# Nanobody substitutions against a Bacillales GST N-terminal domain-containing protein

The nanobody covered a mostly helical face of its target, a GST N-terminal domain-containing protein from Bacillales, with a little strand and loop alongside. Every structure and binding outcome here was computed, not measured.

Target sequence: MERSFYYPVSWSEAHRYKSVLDEEGLPYEVLSPLDLPVLGEGQVAIVFPSIPLRSYVWVRTLFASDGIGYPDPFAREIWLKK

Starting nanobody: EVQLVESGGGVVQPGGSLRLSCAASGFISSILIMYWYRQAAGIERELIASILSDGDPKYVDSVKGRFTISRDNSENTMYLQMNSLRAEDTGLYYCAAVVRPPGSTARSIERYWGQGTLVTVSS

In silico complex, binder last:
């Protein structure tokens, strides 16, 4: 799966997000700080590929924010800016 | 805790209409997404419609054009207008909601279910 953007969530909340995302049928994966060192202690990342705009609107409604761009040297200007 | 209470179910002839309501109450910071599901006897519960906090609706194909979901955020209430009802629409209709509890972190969510309201479409 490509990795386009992500949301850090607490480890203890991850299963609640997974449950909702699975029901919606959206693609995602869960990464630990071993895979994404920018994550803080007790966090995981819910990582999405590029998805259609309507699906992205749903995702940002669920998380109440835009996602963070997944680290990519060739696209970092778009996603790594504040 | 959050409670969801459905109402508006009943018995109706084919071709008839019903309007279901789902009222949310309790300790809620915001309701992010609301859903309608239905379950016929011997069948798994199926999602039929959803609506985002901004009012953006989504439907399964079997109800498109016949059912309309809406929500009133000031009343924490969701509605399902069901027109052109068919015998296969018979079932127990549940609402569900994904909410953010008060005093939680920005990433906390919880899902709640109503008890269901029965819709019977029969001649």
């Amino acid at each position: 799966m490509e990795r386009s953007f992500y949301y850090p969530v607490s480890w203890s909340e991850a299963h609640r997000y997974k449950s909702v995302l699975d029901e919606e049928g959206l693609p995602y994966e869960v990464l630990s700080p071993l895979d994404l060192p920018v994550l803080g202690e007790g966090q995981v990342a819910i990582v999405f590929p590029s998805i259609p705009l309507r699906s992205y609107v749903w995702v940002r409604t669920l998380f109440a924010s835009d996602g963070i761009g997944y680290p990519d040297p060739f696209a970092r200007e778009i996603w790594l800016k504040k | 805790e959050v409670q969801l209470v459905e109402s508006g179910g009943g018995v109706v002839q084919p071709g008839g209409s019903l309007r279901l309501s789902c009222a949310a109450s309790g300790f809620i910071s915001s309701i992010l997404i609301m859903y309608w599901y239905r379950q016929a006897a011997g069948i798994e519960r199926e999602l039929i419609a959803s609506i985002l906090s901004d009012g953006d609706p989504k439907y399964v194909d079997s109800v498109k054009g016949r059912f309309t979901i809406s929500r009133d955020n000031s009343e924490n209430t969701m509605y399902l207008q069901m027109n052109s009802l068919r015998a296969e629409d018979t079932g127990l209709y549940y609402c569900a909601a994904v909410v953010r509890p008060p005093g939680s972190t920005a990433r906390s969510i919880e899902r709640y279910w109503g008890q269901g309201t029965l819709v019977t479409v029969s001649s």

Numbering is sequential along each chain, with no antibody scheme. Substitutions were always in the binder, and their contact partners belonged to the target. Each variant was compared with the parent sequence, meaning the best design so far. The starting nanobody had no reliable bound model.

## Variant 1: P57A/R107P

Pro57 in CDR2 and Arg107 in CDR3 had no assignable contacts. The P57A/R107P variant's predicted affinity was maintained. It still could not be placed reliably, leaving no interface to interpret.

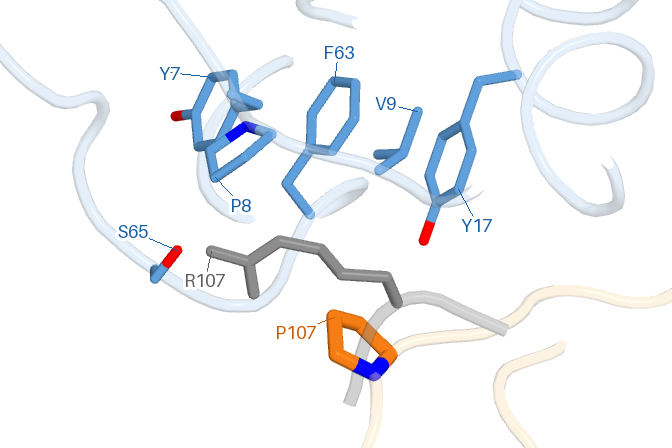
R107P near target Val9, Tyr17 and Phe63, with the old side chain gray, the new one orange and target residues blue. Only one of the repeated predictions is pictured each time, with dashes for its possible hydrogen bonds; some don't hold up in repeat predictions, and the text doesn't count them.

## Variant 2: P57T/K58R

The CDR2 neighbors Pro57 and Lys58 likewise had no known partners. P57T/K58R left the modelled hold on the target about as it was. Placement remained uncertain, and the starting sequence stayed.

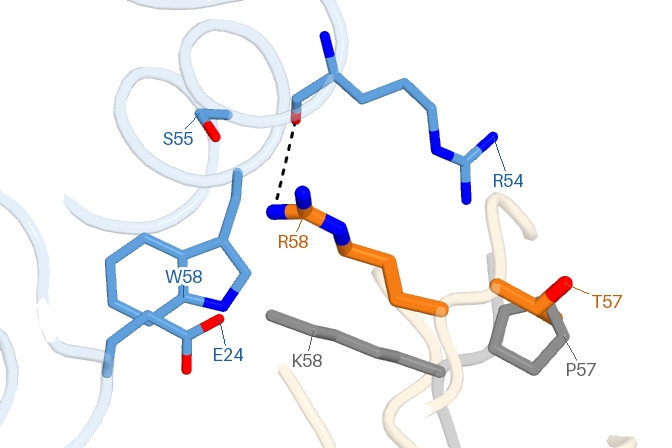
P57T/K58R near target Glu24, Arg54 and Trp58.

## Variant 3: I33M/Y35R

Ile33 and Tyr35 sat in CDR1, their contacts also undefined. With I33M/Y35R, predicted binding improved, and this became the parent sequence.

A credible complex emerged, with Met33 against target Trp58 and Leu62, and Arg35 forming salt bridges to Glu23 and Glu24. A flexible hydrophobe and a positive charge plausibly suited these nonpolar and acidic patches, though neither was tested alone.

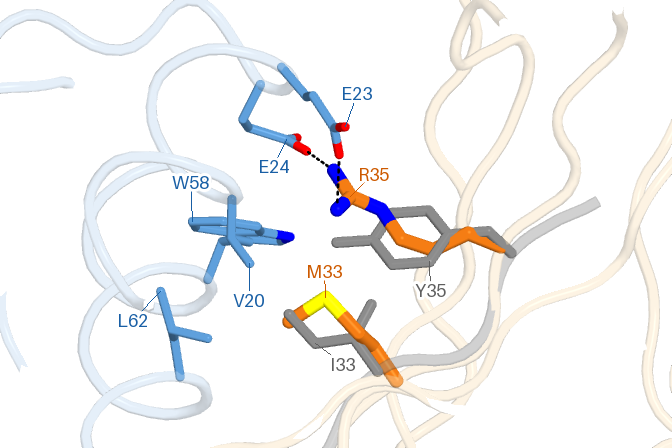
I33M/Y35R with target Glu23, Glu24, Trp58 and Leu62.

## Variant 4: A106I/R107S

In CDR3, Ala106 had no consistent partner. Arg107 lay against target Val9 and hydrogen-bonded to Ser65, the Phe63 backbone and, through its own backbone, Tyr17. For predicted binding, A106I/R107S was neutral and was not kept.

Ile106 grazed Glu13, and Ser107 retained the Tyr17 bond. New packing, of binder Lys58 on Trp58 and binder Ser108 on Glu13, may have offset the lost contacts.

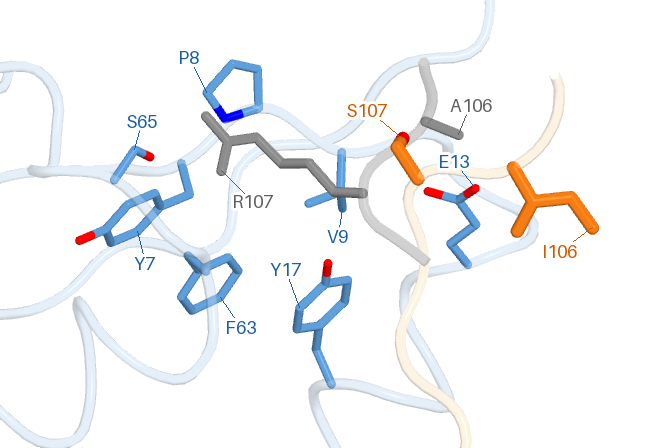
A106I/R107S near target Val9, Glu13 and Tyr17.

## Variant 5: S53P/D56M

In CDR2, Ser53 made no lasting contact, while Asp56 formed a salt bridge with target Arg54. S53P/D56M brought a gain in computed affinity and was carried forward.

Pro53 brushed Thr61, and Met56 rested against Arg54. The salt bridge appeared dispensable, with new packing or a stiffer loop perhaps compensating.

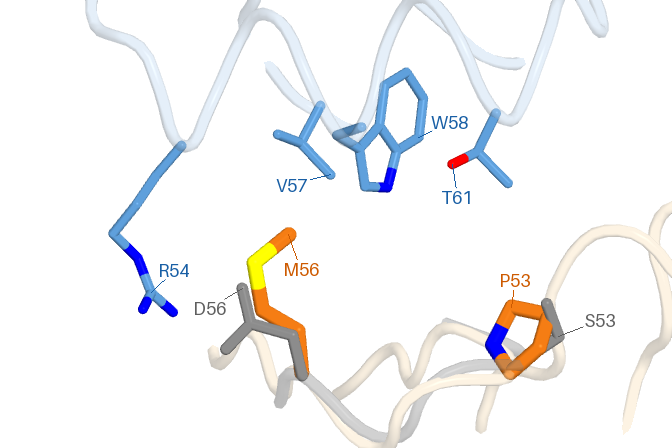
S53P/D56M near target Arg54 and Thr61.

## Variant 6: M33Y/R107P

Met33 contacted target Trp58 and Leu62, and Arg107 reached Val9, Tyr17, Phe63 and Ser65. The M33Y/R107P variant's expected affinity was essentially unchanged, so the parent sequence stayed.

Tyr33 packed against Trp58, Thr61 and Leu62 and hydrogen-bonded to the target backbone. Pro107 only skimmed Glu13 and Tyr17, while binder Ile109 gained Leu62. Gains and losses may have cancelled.

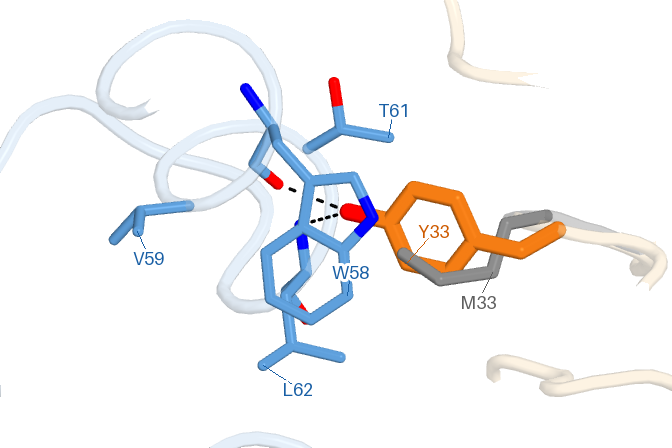
M33Y with target Trp58, Thr61 and Leu62.

## Variant 7: R100V/I109D/R111S

In CDR3, Arg100 engaged target Tyr17 and Leu62 through Ala64. Ile109 lay on Arg16 and Tyr17, and Arg111 bonded to Ser19 and paired with Glu23. R100V/I109D/R111S left the predicted hold far looser and was dropped.

No dependable complex remained. Replacing a packed hydrophobe with aspartate was plausibly costly, but the two arginine substitutions confounded that reading.

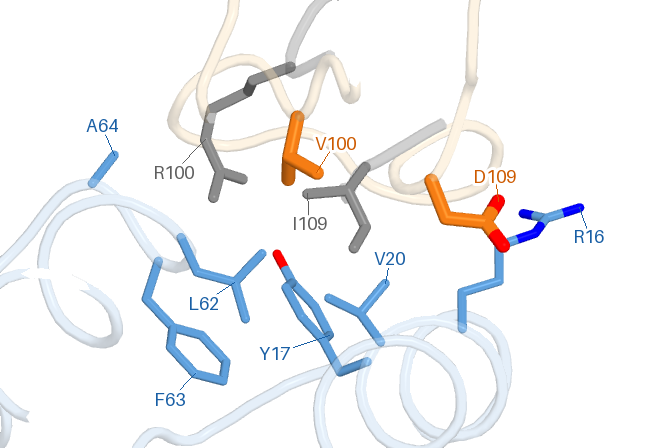
R100V/I109D near target Arg16, Tyr17, Leu62 and Phe63.

## Variant 8: P57A/R107P

Pro57 had no regular partner, and Arg107 still touched target Val9, Tyr17, Phe63 and Ser65. With P57A/R107P, modelled binding improved, giving a new parent sequence.

Ala57 grazed Arg54 and Trp58, and Pro107 brushed Pro8, Glu13 and Tyr17. The benefit may have been indirect, since binder Met56 gained Trp58 and binder Ile109 gained Leu62. This pair had been neutral in variant 1, so it probably needed an established interface.

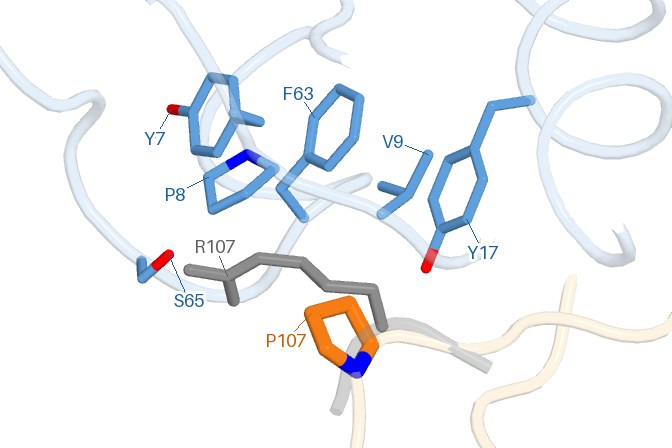
R107P near target Pro8, Val9 and Tyr17.

## Variant 9: M33Y/M56S

Met33 sat on target Trp58 and Leu62, and Met56 on Arg54, Val57 and Trp58. M33Y/M56S was strongly detrimental to predicted binding and was discarded.

Tyr33 added Thr61 but lacked the backbone bonds seen in variant 6, and Ser56 scarcely reached Trp58. Fitting a bulkier ring while removing nearby packing may have been costly in combination.

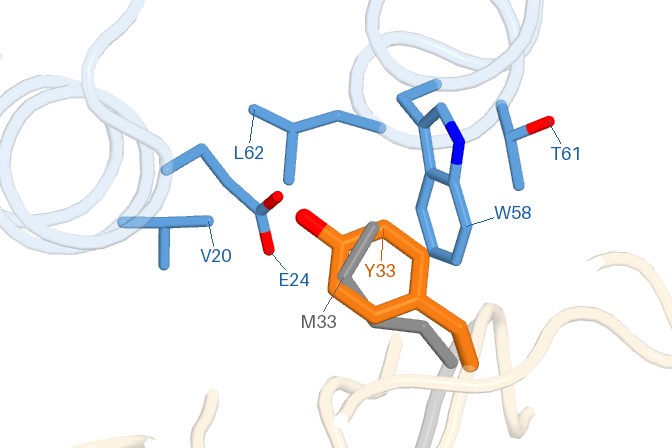
M33Y near target Glu24, Trp58 and Leu62.

## Variant 10: M33Y/P102S

Met33, on target Trp58 and Leu62, changed alongside CDR3 Pro102, which had no stable contact. M33Y/P102S showed a loss in computed affinity and was not retained.

Ser102 found no partner, and Tyr33 again packed without hydrogen bonds. The shared substitution suggested that methionine fitted this parent sequence better.

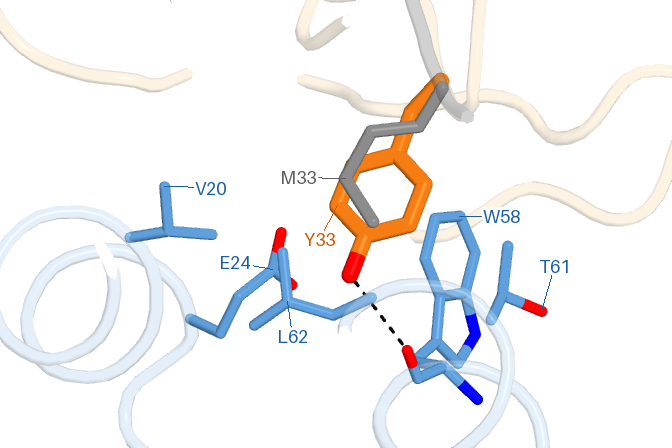
M33Y beside target Trp58, Thr61 and Leu62.

## Variant 11: K58M/R111Y

Binder Lys58 held target Glu24 by a salt bridge and a bond to its backbone, and leaned on target Trp58. Arg111 engaged Ser19 and Glu23. The K58M/R111Y variant's predicted affinity decreased sharply, and it was set aside.

Met58 kept only Trp58, while Tyr111 met Val20 and hydrogen-bonded to Glu23. Losing the lysine's charge pairing was a likely cost, though tyrosine's bulk may have contributed.

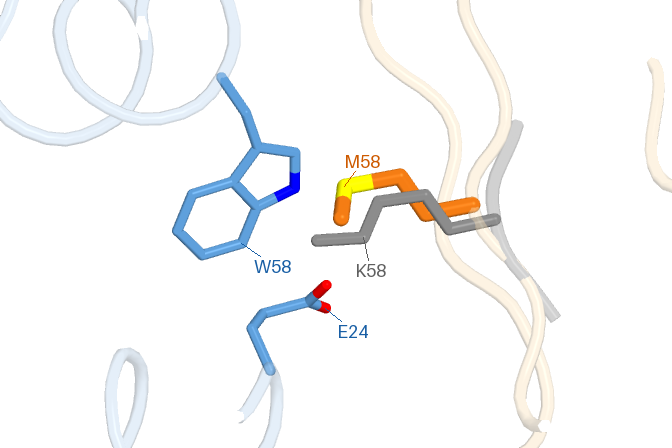
K58M with target Glu24 and Trp58.

## Variant 12: R35H/P107Y

Arg35 bridged target Glu23 and Glu24, while Pro107 lightly touched Pro8, Glu13 and Tyr17. R35H/P107Y left the modelled grip much looser and was rejected.

The binder could no longer be placed reliably. Histidine, shorter and mostly uncharged, probably could not hold both glutamates, although Tyr107 was not tested separately.

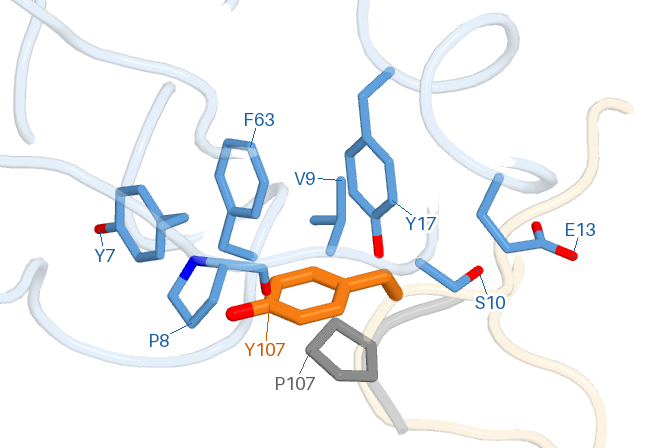
P107Y laid onto the parent sequence's pose, near target Pro8, Glu13 and Tyr17.

## Variant 13: M56S/P102S/R111L

Met56 covered target Arg54, Val57 and Trp58, Pro102 lacked a steady partner, and Arg111 engaged Ser19 and Glu23. With M56S/P102S/R111L, predicted binding improved, and all three entered the parent sequence.

Ser56 merely grazed Trp58, Leu111 brushed Val20, and Ser102 stayed free. Elsewhere in the binder, Arg35 gained a bond to the Val20 backbone and Leu52 reached Val57, while Arg100 lost hydrogen bonds. The binder may have settled differently, but the contacts did not clearly explain the gain.

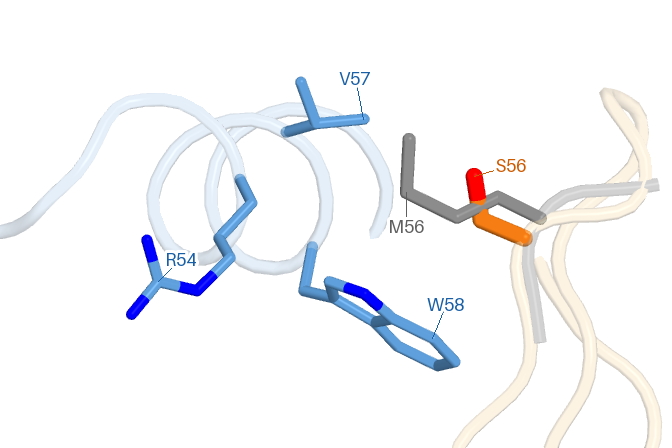
M56S near target Arg54, Val57 and Trp58.

## Variant 14: R35G/I51L

Arg35 now held target Val20, Glu23 and Glu24, whereas CDR2 Ile51 hardly touched Trp58. For expected binding, R35G/I51L was severely detrimental and was dropped.

No trustworthy complex formed. Removing the arginine side chain seemed a likelier cause than the conservative leucine swap.

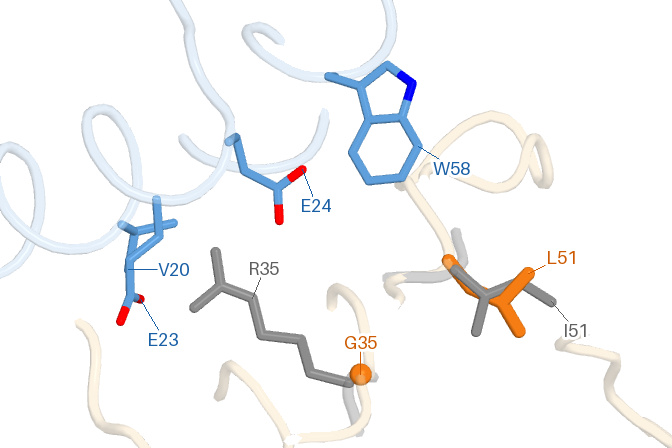
R35G/I51L laid onto the parent sequence's pose, near target Glu23, Glu24 and Trp58.

## Variant 15: R35Y/P107R

Arg35, on the target's glutamate pair, and Pro107, skimming Pro8, Val9, Glu13 and Tyr17, reverted to their starting identities. R35Y/P107R gave a large loss in predicted affinity and was not kept.

Placement became uncertain again. Arg107 had been compatible with earlier complexes, which pointed toward the loss of Arg35.

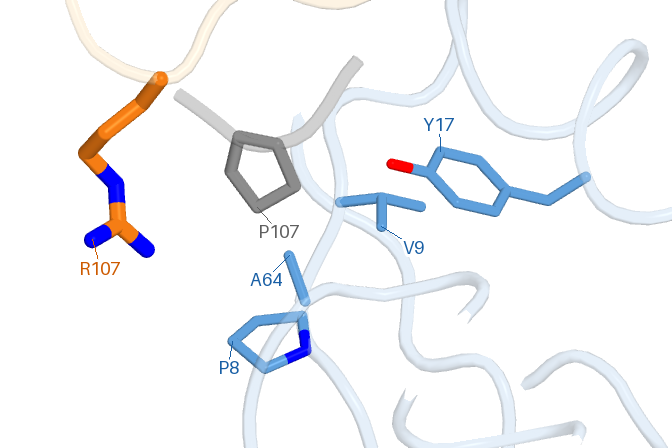
P107R laid onto the parent sequence's pose, near target Pro8, Val9 and Tyr17.

## Variant 16: L32S/A57Y/R100I

CDR1 Leu32 rested on target Leu62, Ala57 grazed Trp58, and Arg100 lay against Ala64. The L32S/A57Y/R100I variant's computed affinity decreased, so the parent sequence stood.

Ser32 met Thr61 instead, while Tyr57 and Ile100 kept their predecessors' partners. Lost leucine packing may have mattered, even though binder Met33 added Val20 and Glu24.

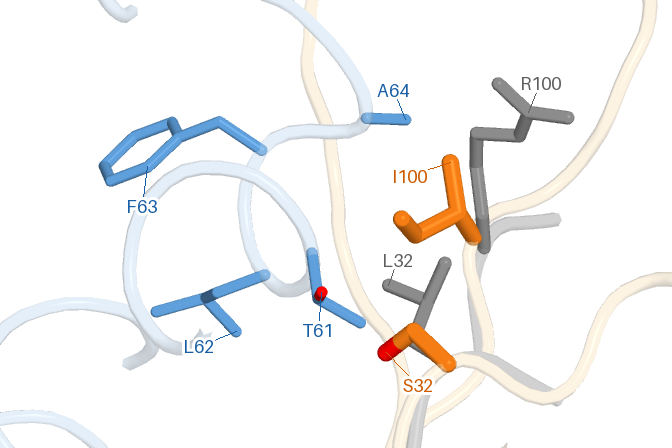
L32S/R100I near target Thr61, Leu62 and Ala64.

## Variant 17: K58L/I109Q

Binder Lys58 engaged target Glu24 and Trp58, and Ile109 nestled among Arg16, Tyr17, Val20 and Leu62. K58L/I109Q left the predicted hold far looser and was discarded.

The bound arrangement became unreliable. Either the missing charge or a polar amide in a largely nonpolar site could have been responsible, echoing variants 11 and 7 respectively.

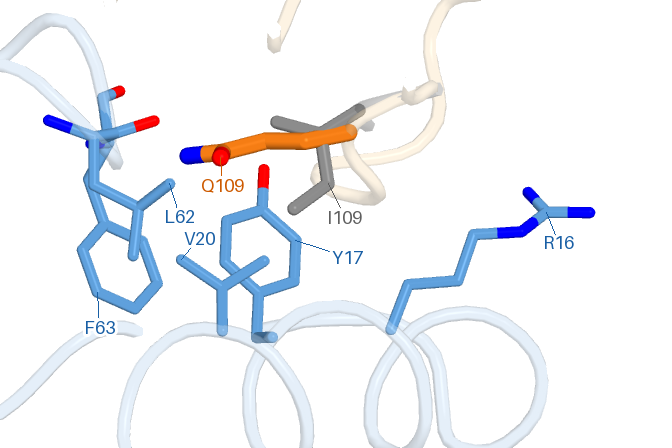
I109Q laid onto the parent sequence's pose, among target Arg16, Tyr17, Val20 and Leu62.

## Variant 18: S50D/L111Y

CDR2 Ser50 hydrogen-bonded to target Glu24 and contacted Trp58, while Leu111 brushed Val20. S50D/L111Y was highly detrimental to modelled binding and was rejected.

Asp50 bonded to Trp58 but put a negative charge beside Glu24, suggesting repulsion. Binder Arg35 lost its Val20 bond, and binder Lys58 its Trp58 packing. Tyr111 contacted Val20 and Glu23 as in variant 11, so it may have shared the blame.

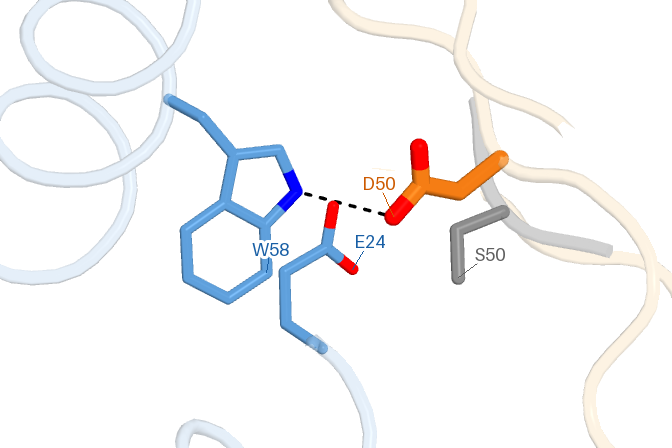
S50D with target Glu24 and Trp58.

## What the predictions favored

Variant 13 was the best design overall, with predicted binding far better than the start and a moderately confident interface. It carried I33M/Y35R/S53P/D56S/P57A/P102S/R107P/R111L.

Final nanobody: EVQLVESGGGVVQPGGSLRLSCAASGFISSILMMRWYRQAAGIERELIASILPDGSAKYVDSVKGRFTISRDNSENTMYLQMNSLRAEDTGLYYCAAVVRPSGSTAPSIELYWGQGTLVTVSS

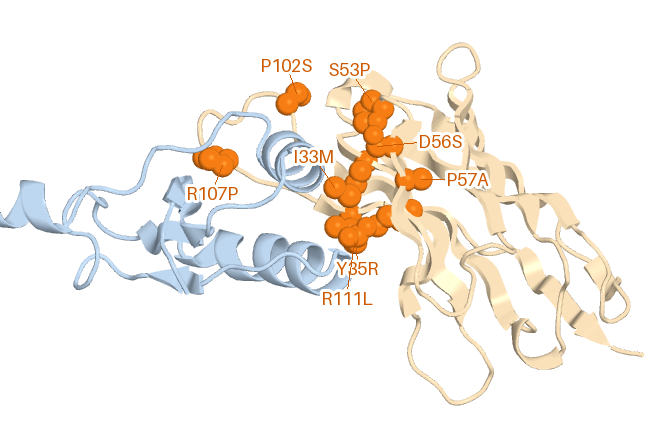
The final complex, with the target pale blue, the binder pale orange and side chains that differ from the start as orange spheres.

The predictions favored positive charges and hydrogen-bond donors around target Glu23 and Glu24, supplied by binder Arg35, Lys58, Ser50 and framework Tyr37. They also favored aliphatic side chains on the nonpolar surfaces. Binder Leu32, Met33 and Leu52 covered the helix bearing target Trp58 and Leu62, while binder Ile109 sat among Tyr17, Val20 and Leu62, with Ser108 beside it contacting Glu13 and Tyr17.

The changes to avoid were removing the positive charge at binder position 35 or 58, adding an acid at 50, and making 109 polar. Tyrosine at 33 or 111 never appeared in an improved variant. Extra contacts were no guarantee either, since positions 56, 107 and 111 all gave up interactions as predicted binding rose. Because substitutions always came in groups, these preferences remained inferences.